Biochemist: The target is a DUF4286 family protein from Chitinophagaceae, and the binder is a nanobody, numbered sequentially rather than by an antibody scheme.

Target: MYIVVHHDIADTEDFWASAQRNLPRLPEGGVKRIVNLFPNQSMDKCTCVWEADSIENLDKYLREKVGDSSRESYYQINEATAVGLFG

Starting design: EVQLVESGGGVVQPGGSLRLSCAASGFNLSDYYLYWYRQAAGIERELIASIPTSKSAGKVKSVKGRFTISRDNSENTMYLQMNSLRAEDTGLYYCATDAINDHSWRDITHWGQGTLVTVSS

Co-folded model of the target and the binder:
């Protein structure tokens, strides 16, 4: 499934260092890949699209990797209605 | 009935310290992710600290280097230790919790009422 994630980032240095370290190691724990990564100008917020088996798997993964630097919220994408998801 | 109640705010000089407390009633903090937000006048709330889920009491290092977030599950309370305070730290400080197994997928489940911190000379 495809999942939108909104990150609220308290510690931007640690968050982005963890992202740089961990994104190349996917897939892991039911998380397949990142589709889009859209940080704001100040890098303290980010909206992403992920491919994963479930929101639960993605939340467990993100909590482990960045959970002490940020807060995440999620919703599943309606693939039938979405525009731009596949290219 | 479910409540988060912040306390410990006040007026402090630059370079001073404060310890904020957030007491939970009606639920167990050990089942939740814990956050501190702050809000200066005319600005949106900003996340300043977070703790991953833990079943044990402990202290988690601050994401800001001057602040430290911690929880004491036996007292059902979380804390924000604020050191080396600056004028830009003035604002309302809110504790917040996020349920591990909620159906809203990480919308904030509970907010406190806020406690005011004023840093002025």
């Amino acid at each position: 499934m495809y999942i939108v994630v909104h990150h609220d980032i308290a510690d931007t240095e640690d968050f982005w260092a963890s992202a740089q370290r961990n994104l190349p190691r996917l897939p892991e724990g039911g998380v397949k890949r990142i589709v889009n990564l859209f940080p704001n100008q100040s890098m303290d917020k980010c909206t992403c699209v992920w491919e994963a088996d479930s929101i639960e798997n993605l939340d467990k993964y993100l909590r482990e990797k960045v959970g002490d630097s940020s807060r995440e919220s999620y919703y599943q994408i309606n693939e039938a209605t979405a525009v731009g998801l596949f290219g | 009935e479910v409540q988060l109640v912040e306390s410990g705010g006040g007026v402090v000089q630059p370079g001073g310290s404060l310890r904020l407390s957030c007491a939970a009633s009606g639920f167990n903090l050990s089942d939740y992710y814990l956050y501190w937000y702050r809000q200066a006048a005319g600005i949106e709330r900003e996340l300043i600290a977070s703790i991953p889920t833990s079943k044990s009491a402990g202290k988690v290092k601050s994401v800001k280097g001057r602040f430290t977030i911690s929880r004491d599950n036996s007292e059902n309370t979380m804390y924000l230790q604020m050191n080396s305070l600056r004028a830009e730290d003035t604002g309302l400080y809110y504790c917040a919790t996020d349920a591990i197994n909620d159906h809203s997928w990480r919308d904030i489940t509970h907010w406190g009422q806020g406690t005011l911190v004023t840093v002025s000379s």

How does the nanobody sit?

Structural biologist: The structures and binding outcomes here are all computed from modelled interfaces, not measured. In the binder's CDR3, Trp105 lies against target Ile55 and Glu56 and pairs its backbone with Tyr74. Binder Asp98 forms salt bridges with target Arg63 and Arg71, as binder Arg106 does with target Asp59. CDR1 meets the same two target arginines, CDR2 touches the loop at Asp68, and the framework rests on the strand carrying Asp8.

Biochemist: What does the first trial, Asp107 to Glu in CDR3, do?

Structural biologist: Predicted binding is essentially unchanged. The aspartate only grazes target Arg71 and Ser73, and glutamate only Arg71, so little seems to be at stake. The starting design remains the parent sequence, the best so far, on which each trial builds.

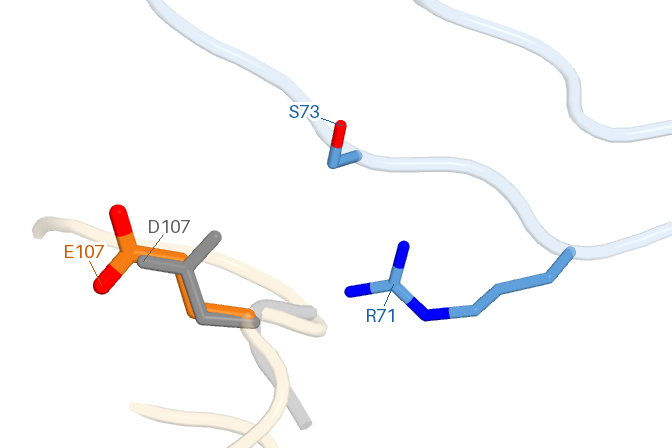
Asp107 to Glu near target Arg71 and Ser73, with the old side chain gray, the new one orange and target residues blue. In every panel, a dashed line is a polar contact in that particular model; only those that persist from model to model count as bonds in the text.

Biochemist: And Lys59 to Tyr in CDR2, with Trp105 to Thr?

Structural biologist: The pair ranks worse and is dropped. Binder Lys59 has no stable partner, while Trp105 covers target Ile55, Glu56 and Tyr74. The variant cannot be placed reliably, so neither mutation can be singled out.

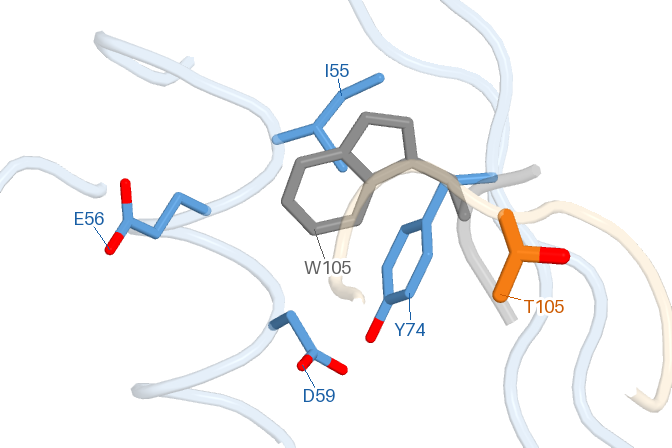
Trp105 to Thr beside target Ile55, Glu56 and Tyr74.

Biochemist: What about Arg106 to Val and Ile108 to Glu, both in CDR3?

Structural biologist: They rank about level with the parent sequence, which stays. The salt bridge to target Asp59 disappears, along with the isoleucine's packing against target Arg71. Two things may compensate: binder Arg106 no longer sits near the similarly charged target Arg63, and framework Tyr37 gains contacts with target Asp8 and Arg71.

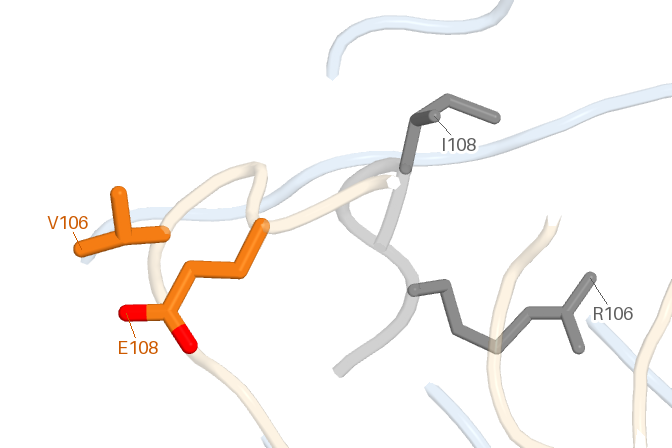
Arg106 to Val and Ile108 to Glu, with the old binder laid onto the new pose.

Biochemist: How does Pro52 to Arg in CDR2 fare alongside Trp105 to Thr?

Structural biologist: Predicted binding is stronger, and both mutations enter the parent sequence. Proline simply rests on target Asp68. In a shifted pose, arginine forms a salt bridge with target Glu72, hydrogen-bonds to the backbone of Gly67 and Ser70, and lies along Arg63. Binder Thr105 gives up the tryptophan's packing but keeps the backbone bond to target Tyr74. Arginine's reach and hydrogen-bond donors plausibly suit this site, though the trial doesn't separate the mutations.

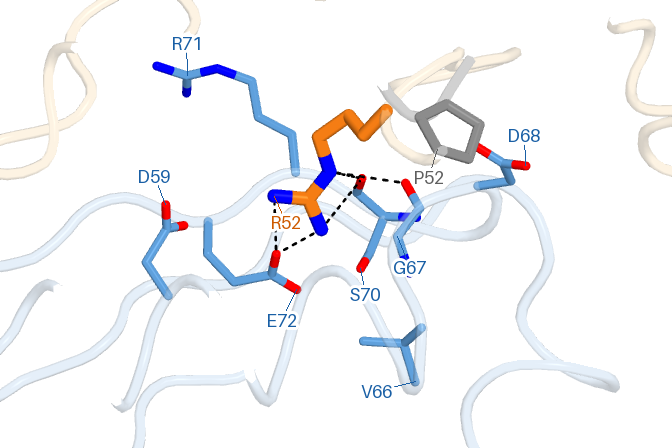
Pro52 to Arg among target Gly67, Asp68, Ser70 and Glu72.

Biochemist: Suppose that charge is reversed, Arg52 to Glu?

Structural biologist: That is a predicted loss, so arginine stays. No dependable pose emerges, but glutamate cannot donate the arginine's side-chain hydrogen bonds and would presumably repel target Glu72.

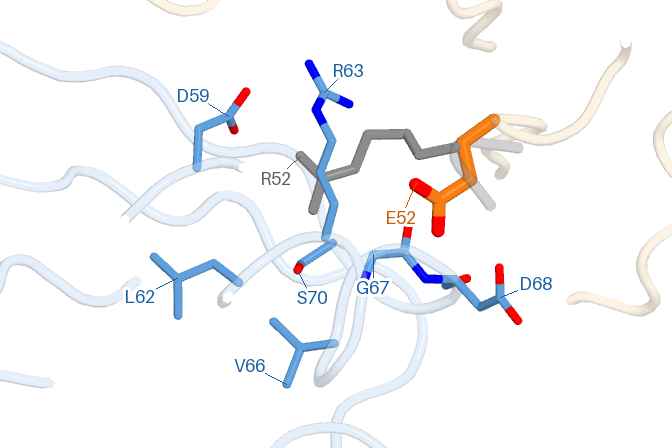
Arg52 to Glu near target Arg63, Gly67, Asp68 and Ser70.

Biochemist: What comes of Tyr35 to Lys in CDR1 with Ser50 to Asp in CDR2?

Structural biologist: Predicted binding is far weaker, and neither is kept. Binder Tyr35 leans on target Arg71, and Ser50 bonds to the target backbone at Gly67, Asp68 and Ser70. The variant's placement is uncertain, but each new charge might face its own kind, lysine near Arg71 and aspartate near Asp68.

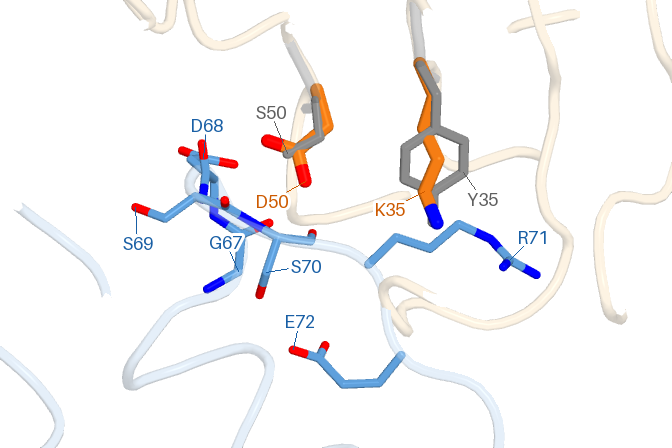
Ser50 to Asp and Tyr35 to Lys, laid onto the earlier pose beside target Asp68, Ser70 and Arg71.

Biochemist: And Ser50 to Ala with its neighbor, Ile51 to Asn?

Structural biologist: This ranks better and becomes the parent sequence. Alanine loses the serine's hydrogen bonds, and binder position 51 only brushes the target loop with either residue. Binder Tyr33 gains a bond to target Asp59, while binder Arg52 trades its side-chain bonds to target Gly67 and Ser70 for a backbone pairing with Gly67. These contacts don't clearly explain the gain.

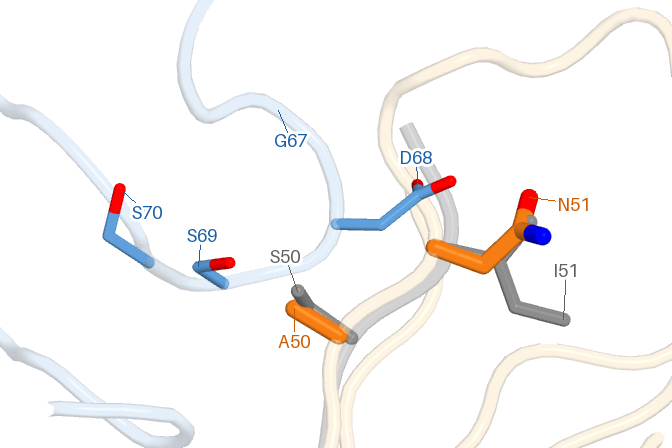
Ser50 to Ala and Ile51 to Asn beside target Gly67, Asp68 and Ser70.

Biochemist: What happens with Tyr33 to Asn in CDR1 and Ile108 to Gln?

Structural biologist: The ranking hardly moves, so the parent sequence stands. Asparagine keeps the tyrosine's hydrogen bond to target Arg63, but not its packing or its bond to Asp59. Glutamine loses the isoleucine's contact with target Arg71, perhaps offset by a new bond there from binder Tyr37.

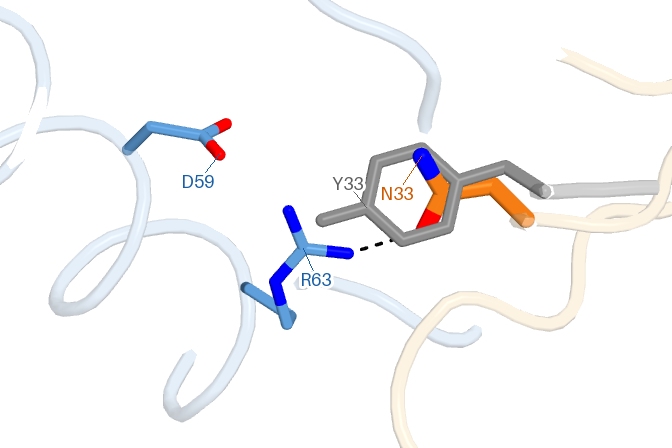
Tyr33 to Asn near target Asp59 and Arg63.

Biochemist: How about Arg52 to Thr with Thr53 to Ser, in CDR2?

Structural biologist: Together they are predicted to diminish binding and are set aside. Threonine at 52 still reaches target Arg63, Gly67 and Asp68, but lacks the arginine's salt bridges to Asp59 and Glu72. Serine at 53 keeps the hydrogen bonds to target Asp68 without the packing. Either loss could matter.

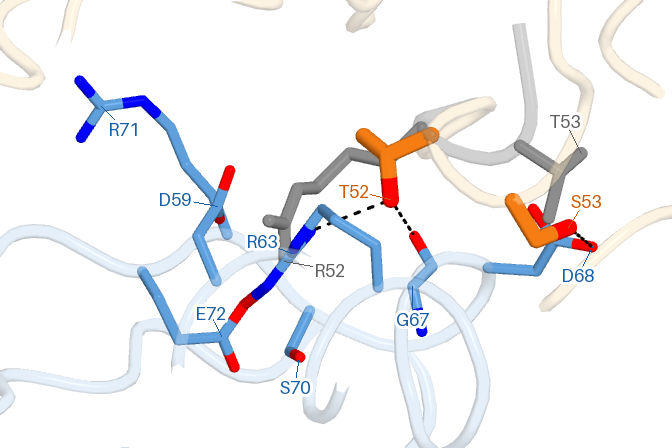
Arg52 to Thr and Thr53 to Ser among target Asp59, Arg63, Asp68 and Glu72.

Biochemist: What does Ala50 to Ser do alone?

Structural biologist: It is computed to be unfavorable, so alanine stays. Serine regains hydrogen bonds to the target backbone at Gly67 and Ser70, where alanine makes only light contact. Perhaps those bonds don't repay the cost of stripping water from the hydroxyl.

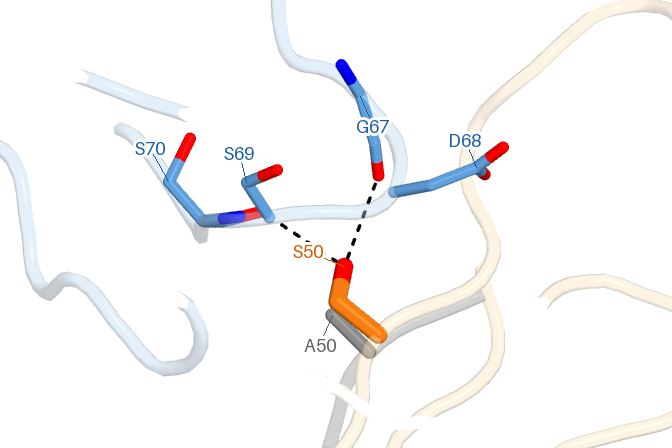
Ala50 to Ser beside target Gly67, Asp68 and Ser70.

Biochemist: And Arg106 to Asp?

Structural biologist: Predicted binding is weaker, and arginine is retained. The salt bridge to target Asp59 and the backbone bond to Arg71 both go. Since valine is tolerated here in an earlier pair, the trouble may be partly a negative charge near Asp59.

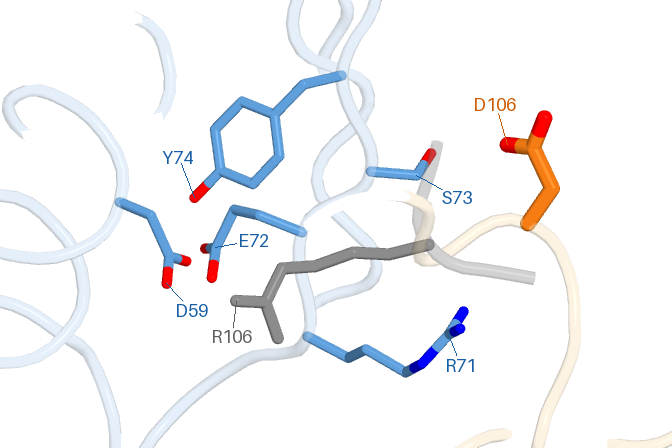
Arg106 to Asp near target Asp59, Arg71 and Ser73.

Biochemist: What about Thr53 to Ser by itself?

Structural biologist: It ranks worse and isn't carried forward. Serine keeps the backbone bond to target Asp68 but here loses both the side-chain bond and the packing. Threonine's methyl group probably supplies that packing and may help orient the hydroxyl.

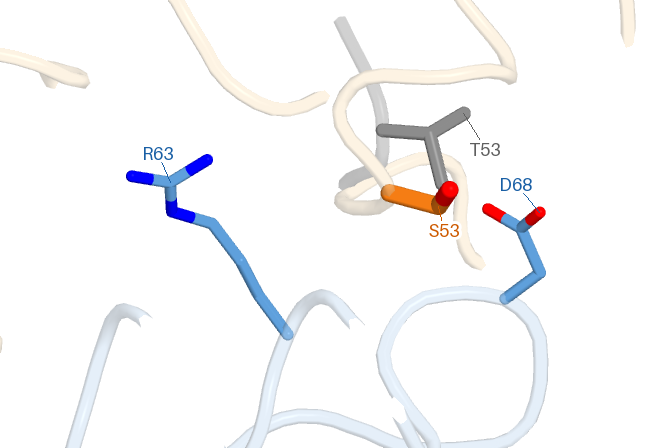
Thr53 to Ser near target Arg63 and Asp68.

Biochemist: How do Ala50 to Arg and Asp107 to Thr fare?

Structural biologist: They bring a large predicted loss, and the parent sequence holds. Both original residues only skim the target, and the variant has no trustworthy pose. Arginine may be too bulky beside the target's Asp68 loop, though the threonine could contribute.

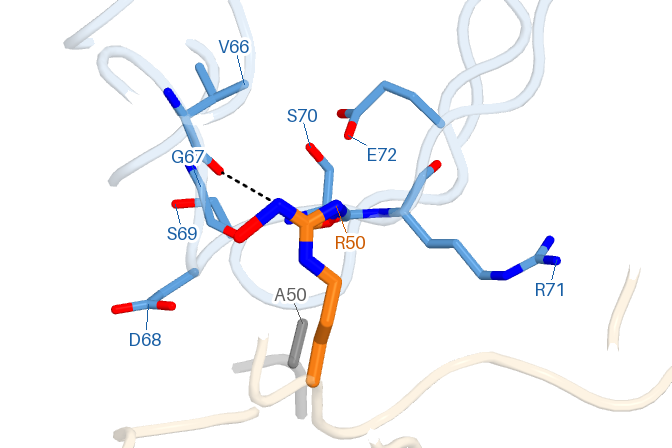
Ala50 to Arg beside target Gly67, Asp68, Ser70 and Arg71.

Biochemist: And Thr53 to Pro with Arg106 to Tyr?

Structural biologist: That trial ranks far worse, so both are discarded. Proline, with neither a backbone NH nor a hydroxyl, loses the threonine's bonds to target Asp68. Tyrosine settles against target Tyr74 but forfeits the Asp59 salt bridge. Their shares of the loss can't be separated.

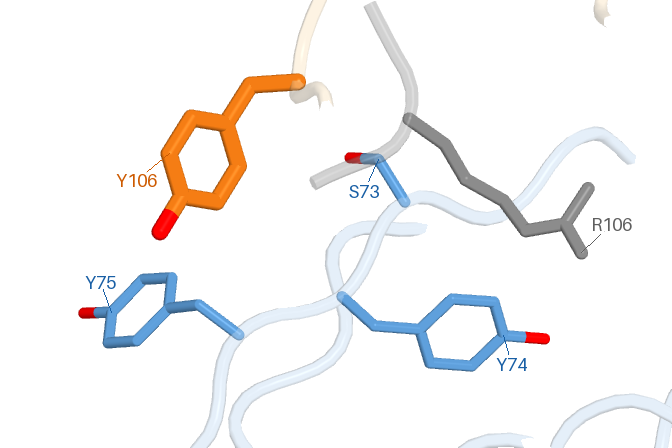
Arg106 to Tyr near target Ser73, Tyr74 and Tyr75, with the old binder laid onto the new pose.

Biochemist: What follows from Tyr35 to Gly with Ala50 to Ile?

Structural biologist: The pair is computed to be strongly unfavorable and is left behind. Without a reliable pose I can only infer why: glycine removes the ring lying against target Arg71, and branched isoleucine may crowd the loop that alanine just reaches.

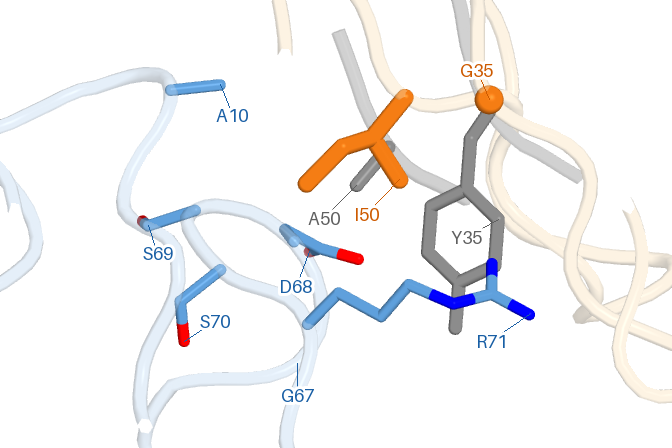
Ala50 to Ile and Tyr35 to Gly near target Asp68, Ser70 and Arg71.

Biochemist: What does His103 to Thr in CDR3 do?

Structural biologist: It is predicted to boost binding greatly and joins the parent sequence. Threonine keeps the histidine's packing against target Glu56 but drops its hydrogen bond to Asp59, which also loses its links to binder Tyr33 and Arg52. Meanwhile, framework Tyr37 gains contacts with target Asp8 and Arg71, and binder Arg45 gains a backbone bond to target Lys45. The smaller residue may let the nanobody settle more closely onto the target's strands.

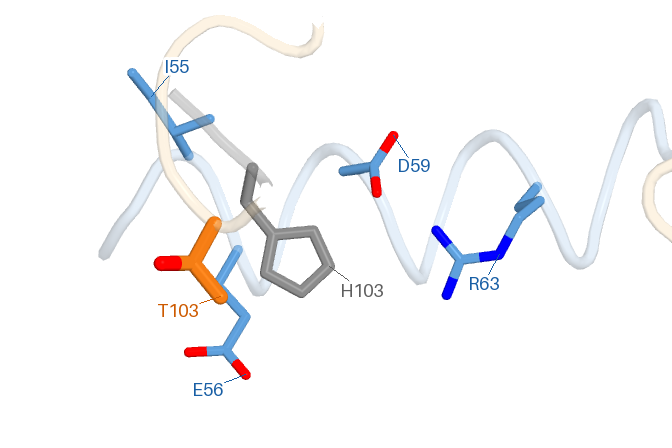
His103 to Thr beside target Ile55, Glu56 and Asp59.

Biochemist: Which design ranks best overall?

Structural biologist: That one, which ranks far better than the start and carries Ser50 to Ala, Ile51 to Asn, Pro52 to Arg, His103 to Thr and Trp105 to Thr.

Final design: EVQLVESGGGVVQPGGSLRLSCAASGFNLSDYYLYWYRQAAGIERELIAANRTSKSAGKVKSVKGRFTISRDNSENTMYLQMNSLRAEDTGLYYCATDAINDTSTRDITHWGQGTLVTVSS

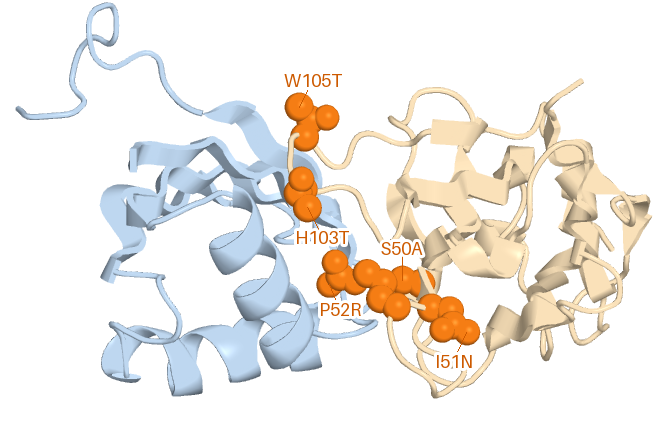
The final complex, with the target pale blue, the binder pale orange and side chains that differ from the start as orange spheres.

Biochemist: So what does this target want from a binder?

Structural biologist: The predictions favor a CDR2 fitted to the target's Gly67 and Asp68 loop: a small, nonpolar alanine at 50, arginine at 52 reaching target Glu72, and threonine at 53 holding Asp68. In CDR3 they prefer threonine to histidine at 103, and arginine to aspartate at 106, facing target Asp59. Position 105 keeps its backbone pairing with target Tyr74 as either tryptophan or threonine. Binder Tyr35, Tyr37 and Asp98 surround target Arg71, though none is varied alone, while positions 33, 107 and 108 tolerate some change.

The predictions disfavor acidic residues at 52 and 106 and serine at 50 or 53. On the evidence of paired mutations only, they also argue against bulk or charge at 50, proline at 53 and losing the ring at 35.